The target was a DNA packaging protein from Moraxellaceae, possibly a single domain of it.

Target sequence: MISPEITLDEVKKSLAITHTANDDYILSLIPTAIQHVEDDIDRPLNDAICLTADGETKLPLRQAILMMVGTLYDQRTSQQVERIYDNPAYARLTAKYRRMGV

Starting antibody Fv, numbered sequentially along each chain: VH: DVQLQQSGAELVRPGASVKLSCKASGYTSTYYIMHWVKQTPVHGLEWIGAIIPYYDHAAYSQKFKGKATKTADKSSSTAYMELRSLTSEDSAVYYCTILRRGRYFENYWGQGTLVTVSS VL: DIVMTQSPKSMSMSVGERVTLSCKASENINNLLSWYQQKPEQSPKLLIYGASNRYTGVPDRFTGSGSATDFTLTLSSVQAEDLADYYCGQYLQFPYTFGAGTKLELK

Here is the predicted structure of the unmutated complex.
């Protein structure tokens, strides 16, 4: 499986976090967010449609994962996870990669 | 079906170390987080820490830093926890557990490993 | 660390009774609260996640409620197979923490 290379540092920069107190917890949210995105598109991220020619995760999916990490982290101050599924930006980032049919 | 299969009971002497294992059979994701939980009658359920196999990263409860070391073998979907410098206070049942917080919530527990430290 | 306080420590009941278990968190954990059932010589089993969502296969007689710091698990009509220890746990932040448990016994 080729993994998305989402780093702790880029997540912390995205969330404007400058301390290290929650580093272990944030690291736990990244694979959790990947699982959310895989569940939402009903396919693994190592599916060829999800990968560039170089075998890296395509940028829209990478951005969707970052959005999901932010949403999960914000859950500590609100119950906003369900709202990501109503967010048009998230839907547009994942739509091309969703499994067709049922 | 998904099963967490833990290594067998251990009877060990004080000062020794023990290495416990937990294999996630039937679980295909490499994005799991394996948690370890200690259970005793006195302290109930205590979270020891977690291993994130994808990043080869371990988190520990402050109480268990220095006592426990966690590693994983991604190719076999097996997590390990080594407990060192054992004392009678380390006698407990040790569980591994996965809490999957994706869109679909899933929870799996191993059957537990009894560790008995006696002289 | 977030302290989880359960009450009562134990209770005796007859089949068919309505039972309510309490779990209080020392700080706001939103709805990131789980309830577990543990029968003798078995591992814990998840009953409720997100304070109020029944896990797959959990009977309708189990109802979770509450938010922020005060949570309850209610059994509308206790059955003999419900004899167990019940634990709450928070998964808002590390370290994850659990209550001390409530033991349900038959009269």
């Amino acid at each position: 499986m080729i993994s998305p290379e989402i780093t702790l540092d880029e997540v912390k920069k995205s969330l404007a976090i400058t301390h290290t107190a929650n580093d272990d917890y944030i690291l736990s949210l990244i694979p959790t967010a990947i699982q959310h995105v895989e569940d939402d598109i009903d396919r693994p991220l190592n599916d060829a449609i999800c990968l560039t020619a170089d075998g890296e995760t395509k940028l829209p999916l990478r951005q969707a994962i970052l959005m999901m990490v932010g949403t999960l982290y914000d859950q500590r101050t609100s119950q906003q996870v369900e709202r990501i599924y109503d967010n048009p930006a998230y839907a547009r980032l994942t739509a091309k990669y969703r499994r067709m049919g049922v | 079906d998904v099963q967490l299969q833990q290594s067998g009971a251990e009877l060990v002497r004080p000062g020794a170390s023990v290495k416990l294992s937990c294999k996630a059979s039937g679980y295909t994701s490499t994005y799991y987080i394996m948690h370890w939980v200690k259970q005793t009658p006195v302290h109930g359920l205590e979270w020891i820490g977690a291993i994130i196999p994808y990043y080869d990263h371990a988190a520990y409860s402050q109480k268990f830093k220095g006592k426990a070391t966690k590693t994983a073998d991604k190719s076999s979907s097996t997590a390990y926890m080594e407990l060192r410098s054992l004392t009678s206070e380390d006698s407990a049942v040790y569980y591994c557990t996965i809490l999957r917080r994706g869109r679909y919530f899933e929870n799996y527990w191993g059957q537990g490993t009894l560790v008995t430290v006696s002289s | 660390d977030i302290v989880m306080t359960q009450s009562p420590k134990s209770m005796s009941m007859s089949v068919g009774e309505r039972v309510t278990l309490s779990c209080k968190a020392s700080e706001n954990i939103n709805n990131l609260l789980s309830w577990y059932q543990q029968k003798p010589e078995q591992s814990p089993k998840l009953l409720i996640y997100g304070a109020s969502n029944r896990y797959t296969g959990v009977p309708d007689r189990f109802t979770g409620s509450g938010s922020a710091t005060d949570f309850t698990l209610t059994l509308s009509s206790v059955q003999a197979e419900d004899l167990a220890d019940y634990y709450c746990g928070q998964y808002l932040q590390f370290p994850y923490t659990f209550g001390a448990g409530t033991k349900l016994e038959l009269k």

All structures and binding effects here are model predictions, and experiments might show something different.

## Round 1

The edits were heavy-chain R100->N and light-chain F94->L. R100 had formed a salt bridge with target D39, and F94 had rested on target D24, Y25 and S28. The variant was a poorer predicted binder. Neutral N100 lost the bridge and the smaller L94 lost S28, either of which could explain the decline.

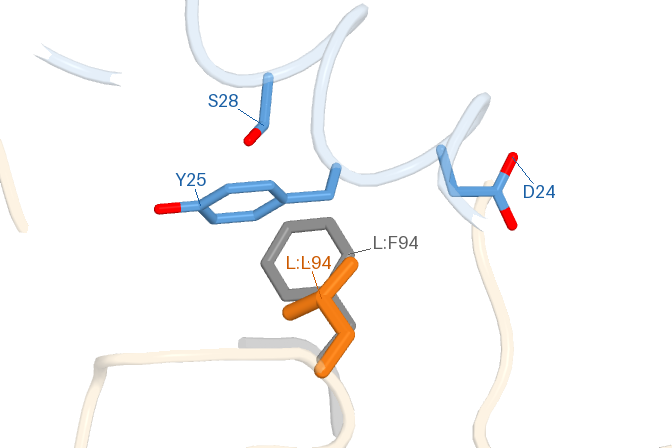
Light-chain F94->L beside target D24, Y25 and S28, with the old side chain gray, the new one orange and target residues blue. Dashes in these pictures mark polar contacts in a single prediction; some don't hold up in repeat predictions, and the text doesn't count them.

## Round 2

Heavy-chain R101->E and E106->R swapped charges within CDR-H3. R101 had hydrogen-bonded to target Y25, Q75 and H36, while E106 had no steady contact. The swap was predicted to be helpful and became the working design. E101 kept only the backbone bond to H36, R106 made no steady contact, and heavy-chain Y104 gained a backbone bond to target D39. These contacts did not clearly explain the gain.

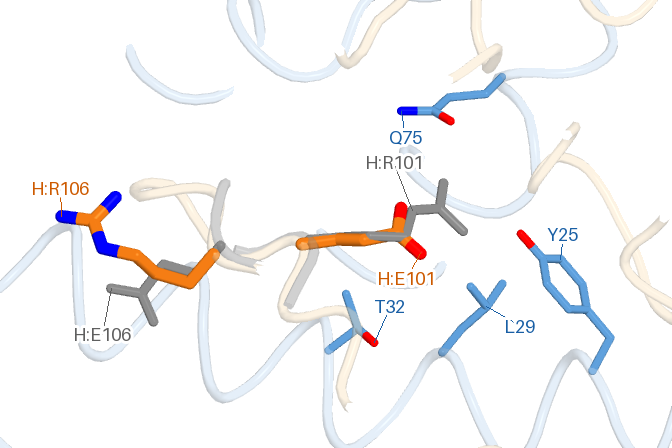
Heavy-chain R101->E and E106->R, with target Y25, T32 and Q75.

## Round 3

Heavy-chain R103->N and Y104->I came with light-chain L92->I. R103 had paired with target D40 and, like Y104, lain against target D39; L92 had contacted target Y25 and R76. The result was a far poorer predicted binder. All three replacements only grazed the target, and losing the hold on its acidic patch probably mattered.

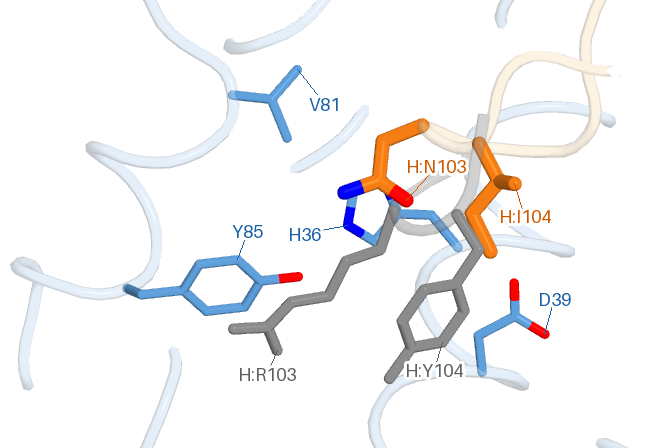
Heavy-chain R103->N and Y104->I near target H36, D39 and Y85, with the old binder laid onto the new pose.

## Round 4

This round combined heavy-chain Y31->S and G102->Y with light-chain F94->H. Y31 had covered target P31, I34, Q35 and E38, G102 had skimmed target Q35, H36 and D39, and F94 had sat on target D24, Y25 and S28. Together the edits were predicted to be very harmful. No reliable pose emerged, so crowding by Y102 and lost packing at the other sites remained guesses.

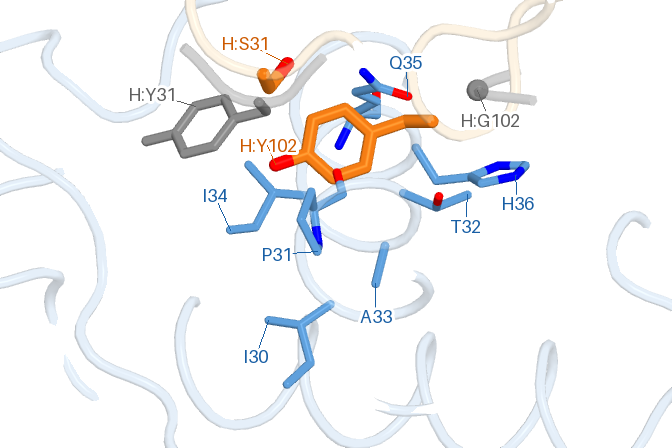
Heavy-chain Y31->S and G102->Y near target P31, I34, Q35 and H36, with the variant laid onto the earlier pose.

## Round 5

Heavy-chain Y31->D and Y104->F joined light-chain L32->F. The tyrosines had packed on target P31, I34, Q35 and E38 and on target D39, respectively; L32 had no steady partner. This made a poorer predicted binder. F104 preserved the D39 contacts, but D31 lost the packing and put negative charge near target E38, making it the likelier cause.

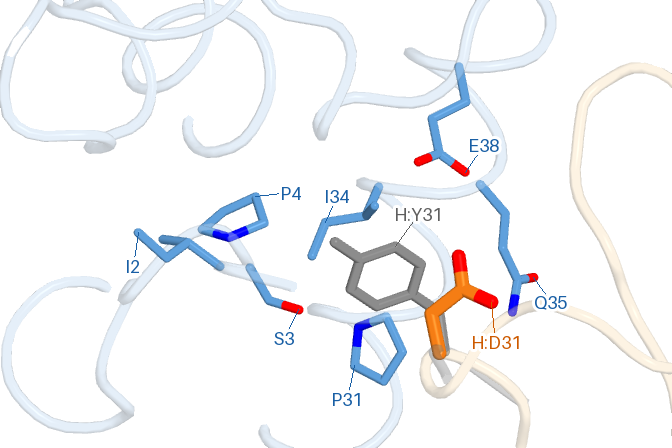
Heavy-chain Y31->D beside target P31, I34, Q35 and E38.

## Round 6

Heavy-chain H57->L accompanied light-chain N30->Q and L92->Q. H57 had hydrogen-bonded to target D24, N30 had brushed target Q75 to T77, and L92 had contacted target Y25 and R76. The set was predicted to be harmful. The glutamines found contacts at target T77, Y25 and R76, but nonpolar L57 could not bond to D24, a plausible cost.

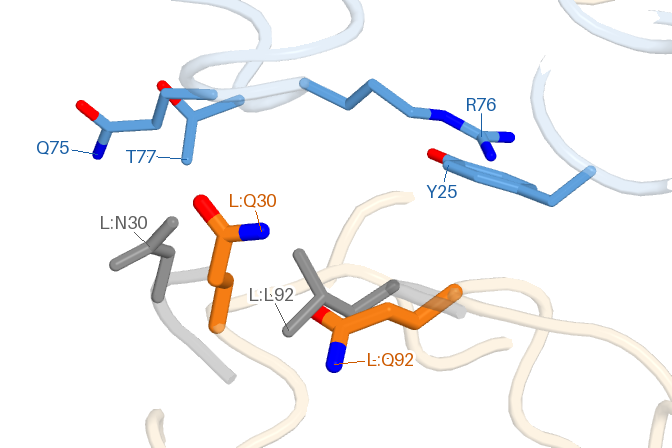
Light-chain N30->Q and L92->Q beside target Y25, R76 and T77.

## Round 7

The edits were heavy-chain Y54->A and N107->A and light-chain F94->W. Y54 had grazed target E5 and I6, N107 had no steady contact, and F94 had packed on target D24, Y25 and S28. A better predicted binder resulted, and it became the working design.

W94 lay on D24 and S28. Heavy-chain Y31 gained target E5, and heavy-chain Y55 gained target P4, perhaps because trimming Y54 made room. This model also showed salt bridges from heavy-chain E101 and R106 to target R76 and D39, respectively. No edit could be credited alone.

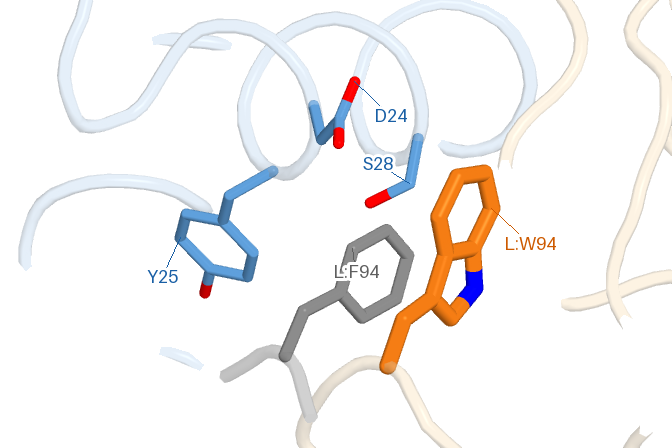
Light-chain F94->W beside target D24, Y25 and S28.

## Round 8

Heavy-chain T28->Y, Y55->F and G102->L came next. T28 had brushed target N46, and G102 had skimmed the target helix from T32 to D39. Y55 had packed on target P4, L27 and I30 and bonded to the target's I6 backbone. The combination was predicted to be strongly harmful. Lacking a hydroxyl, F55 lost that bond, while L102 pressed on target H36, possibly displacing the loop.

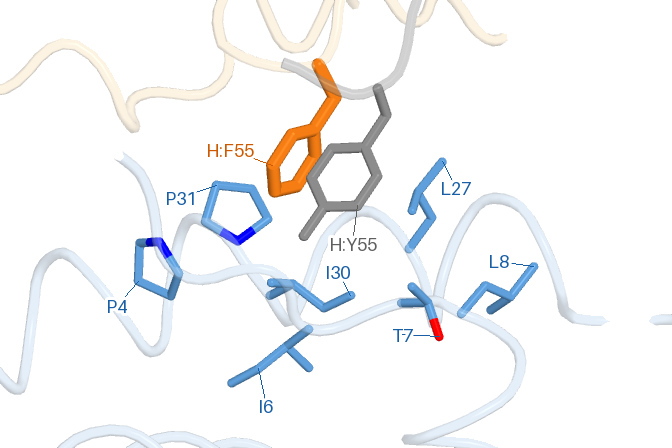
Heavy-chain Y55->F among target P4, I6, L27, I30 and P31.

## Round 9

Heavy-chain S29->H and G102->S replaced a serine with no steady contact and the glycine beside target H36 and D39. The variant was a poorer predicted binder. H29 reached target E38 and P44, and S102 bonded to D39. However, heavy-chain E101 lost its bridge to target R76, and heavy-chain R103 its backbone bond to D39. Even a small side chain at 102 may have disturbed its neighbors.

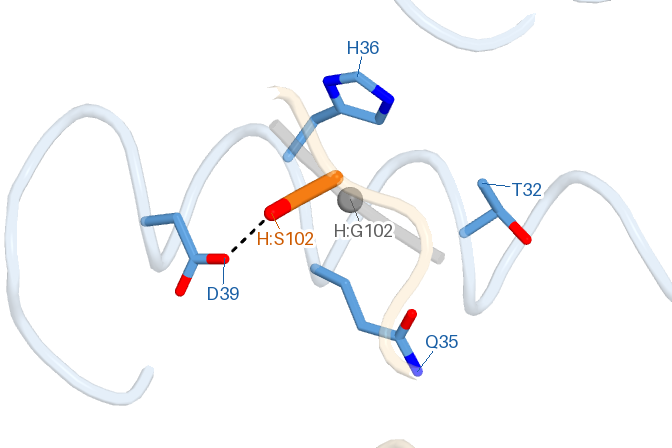
Heavy-chain G102->S beside target T32, Q35, H36 and D39.

## Round 10

Heavy-chain S29->A and G102->D were combined with light-chain L92->Y. S29 had no steady partner, G102 had lightly touched the target helix, and L92's backbone had bonded to target R76. These edits were predicted to be very harmful. Y92 kept its bond, but D102 sat near the like-charged target D39, and heavy-chain R103 lost its backbone bonds. Crowding and repulsion were likely contributors.

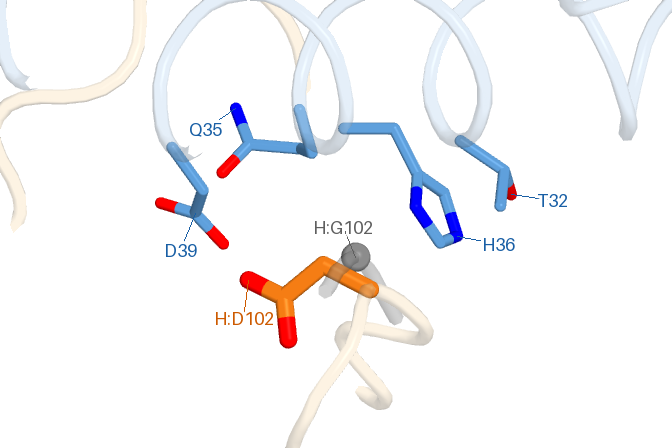
Heavy-chain G102->D beside target Q35, H36 and D39.

## Round 11

Heavy-chain G102->D returned with heavy-chain R103->S and light-chain Y91->F. Next to the lightly touching glycine, R103 had bridged target D40 and E82, and Y91's backbone had bonded to target R76. The design was a much poorer predicted binder. Neither S103 nor F91 held a steady contact, and D102 only grazed target H36, suggesting that the loop had lost its anchor.

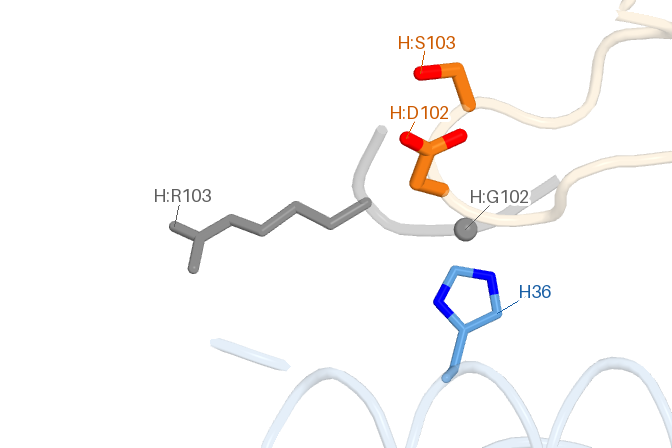
Heavy-chain R103->S and G102->D near target H36, with the old binder laid onto the new pose.

## Round 12

Heavy-chain I33->L, G102->D and R103->M altered residues that had faced target S28 and P31, target H36, and target D40, E82 and Y85, respectively. The trio was predicted to be severely harmful. L33 lost P31, D102 bonded to H36, and M103 retained only Y85. Methionine offered length without charge or hydrogen-bond donors, probably a poor match for the acidic patch.

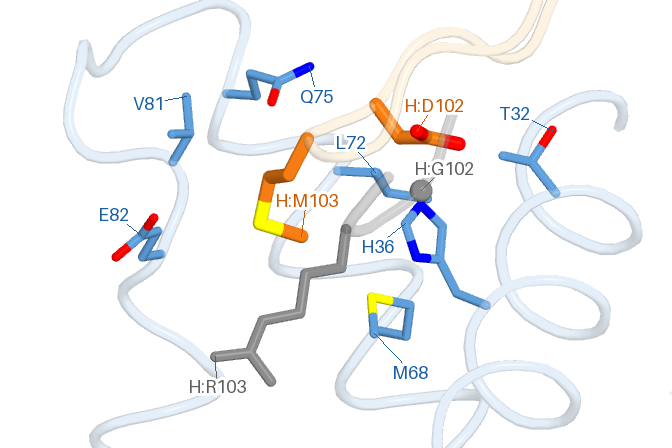
Heavy-chain R103->M and G102->D near target H36, V81 and E82, with the old binder laid onto the new pose.

## Round 13

Heavy-chain I33->L was paired with heavy-chain Y104->A. I33 had packed on target S28 and P31, and Y104 on target D39. A far poorer predicted binder emerged. L33 kept both partners, whereas A104 scarcely reached D39 and heavy-chain R103 lost its backbone bond to target H36. The ring may have helped seat the loop.

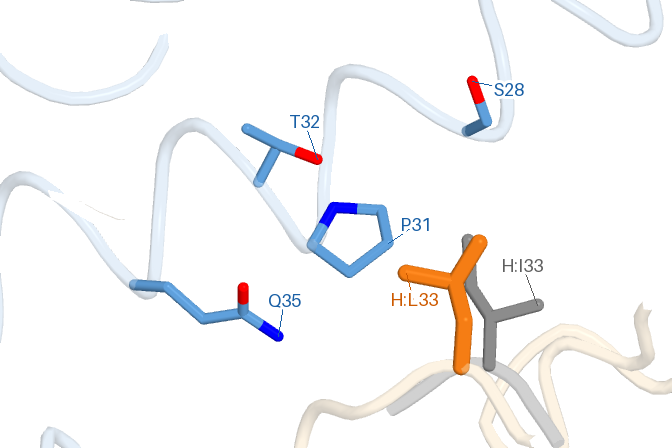
Heavy-chain I33->L beside target S28 and P31.

## Round 14

The heavy-chain edits were Y27->G, R103->Q and Y104->G. Y27 had brushed target Q35, R103 had bridged target D40 and E82, and Y104 had lain on target D39. They were predicted to be harmful. Neither glycine held a contact, but Q103 hydrogen-bonded to D39 and D40, perhaps partly replacing arginine. The contacts left unclear why losing the Y104 ring cost less here than in round 13.

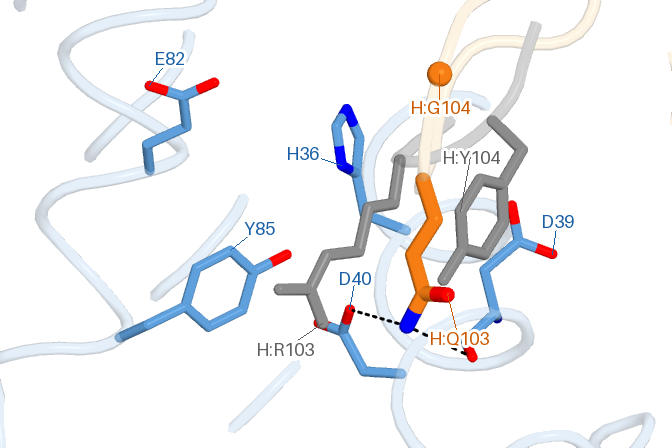
Heavy-chain R103->Q and Y104->G beside target D39, D40, E82 and Y85.

## Round 15

Heavy-chain Y104->R and light-chain L92->N changed residues whose backbones had bonded to target D39 and R76, respectively. The pair gave a poorer predicted binder. Both bonds survived, but R104 neither packed on D39 nor formed a salt bridge. Positive charge apparently could not substitute for the ring.

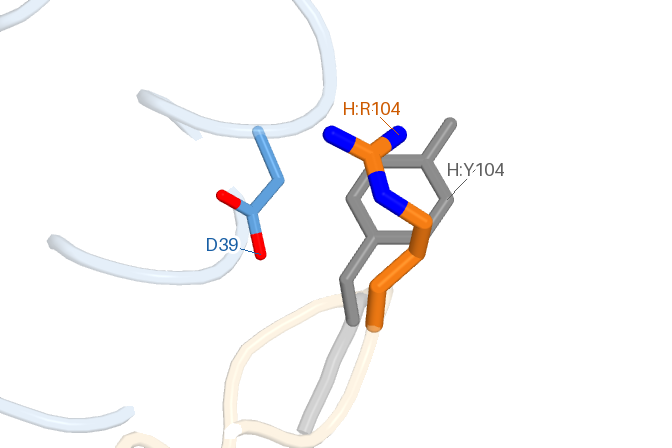
Heavy-chain Y104->R beside target D39.

## Round 16

Heavy-chain Y31->F, I33->L and I52->N were tried together. Y31 had bonded to the target's E5 backbone, I33 had packed on target S28 and P31, and I52 on target L27. The edits were predicted to be harmful. F31 lost the bond, L33 lost S28, and polar N52 lost L27. Heavy-chain Y55 also shed packing contacts, suggesting a loosened hydrophobic cluster.

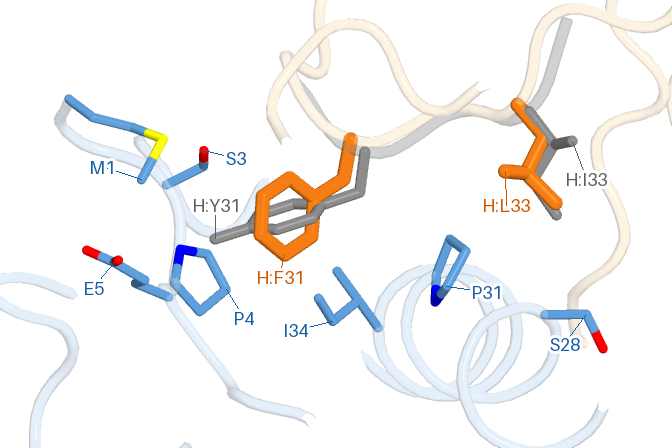
Heavy-chain Y31->F and I33->L near target P4, E5, S28, P31 and I34.

## Round 17

Heavy-chain A54->Y and light-chain W94->F restored starting residues, alongside light-chain L92->M. A54 had grazed target P4, W94 had covered target D24 and S28, and L92 had bonded to target R76. This was a poorer predicted binder. F94 lost D24, M92 traded its bond for packing, and heavy-chain Y31 and Y55 lost their round 7 gains, consistent with Y54 getting in their way.

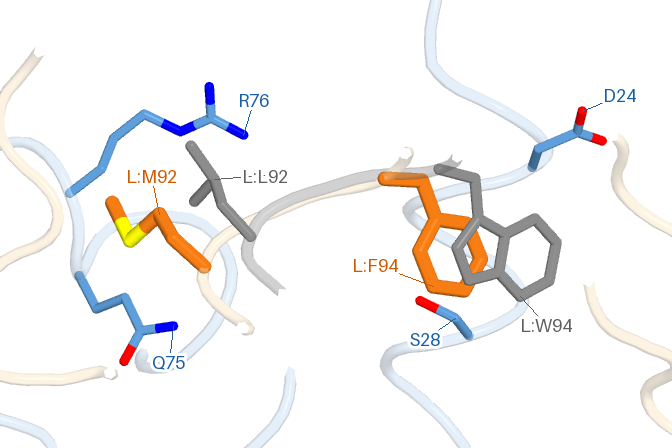
Light-chain L92->M and W94->F beside target D24, S28 and R76.

## Round 18

Heavy-chain Y31->L and Y55->M replaced the tyrosines that had packed on target P4 and bonded to the backbones of target E5 and I6. The change was predicted to be harmful. Both replacements packed around target P31 but lost P4 and the bonds, suggesting that greasy side chains alone were insufficient.

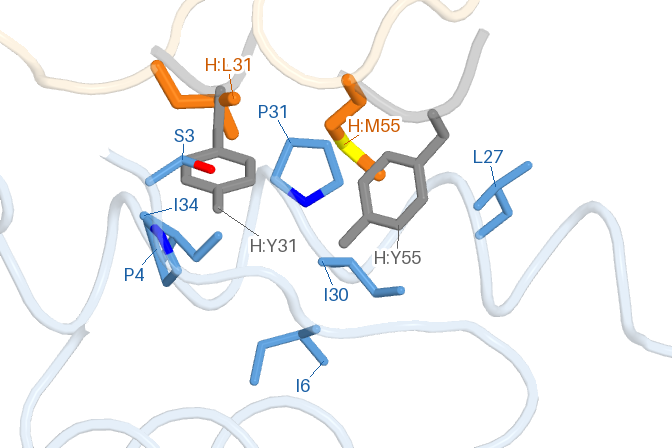
Heavy-chain Y31->L and Y55->M among target P4, I6, I30, P31 and I34.

## What the predictions favored

The best design came from round 7, carrying heavy-chain Y54->A, R101->E, E106->R and N107->A and light-chain F94->W. It was a far better predicted binder than the start, with a moderately confident interface.

Final sequence: VH: DVQLQQSGAELVRPGASVKLSCKASGYTSTYYIMHWVKQTPVHGLEWIGAIIPAYDHAAYSQKFKGKATKTADKSSSTAYMELRSLTSEDSAVYYCTILREGRYFRAYWGQGTLVTVSS VL: DIVMTQSPKSMSMSVGERVTLSCKASENINNLLSWYQQKPEQSPKLLIYGASNRYTGVPDRFTGSGSATDFTLTLSSVQAEDLADYYCGQYLQWPYTFGAGTKLELK

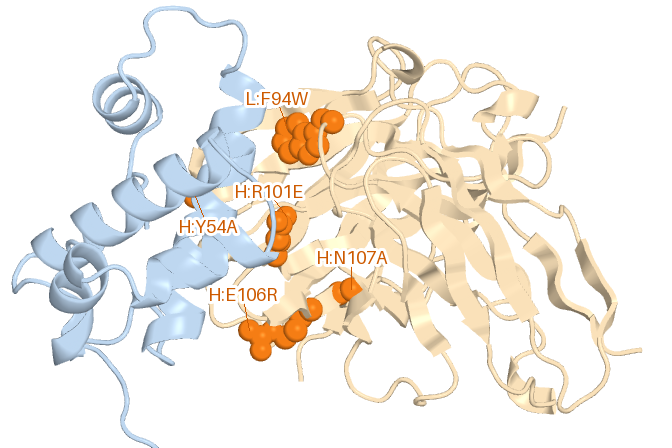
The final complex, with the target pale blue, the binder pale orange and side chains differing from the start as orange spheres.

Because edits always came in groups, preferences at single positions were inferences. Against the target's P4 to I6 segment and its L27 to I34 face, the predictions favored heavy-chain tyrosines at 31 and 55, with rings for packing and hydroxyls for backbone bonds. Heavy-chain isoleucines at 33 and 52 and a small residue at 54 supported them. Near target D24, they favored heavy-chain H57 as a hydrogen-bond partner and a large aromatic at light-chain 94.

The target's acidic E38, D39, D40 and E82 suited heavy-chain arginines at 100, 103 and 106, with a ring at 104. Target R76 suited heavy-chain E101 and backbone bonds from light-chain 91 and 92. The predictions argued against any of the side chains tried at heavy-chain G102, against neutral replacements for heavy-chain R103, and against acidic residues facing target E38 or D39.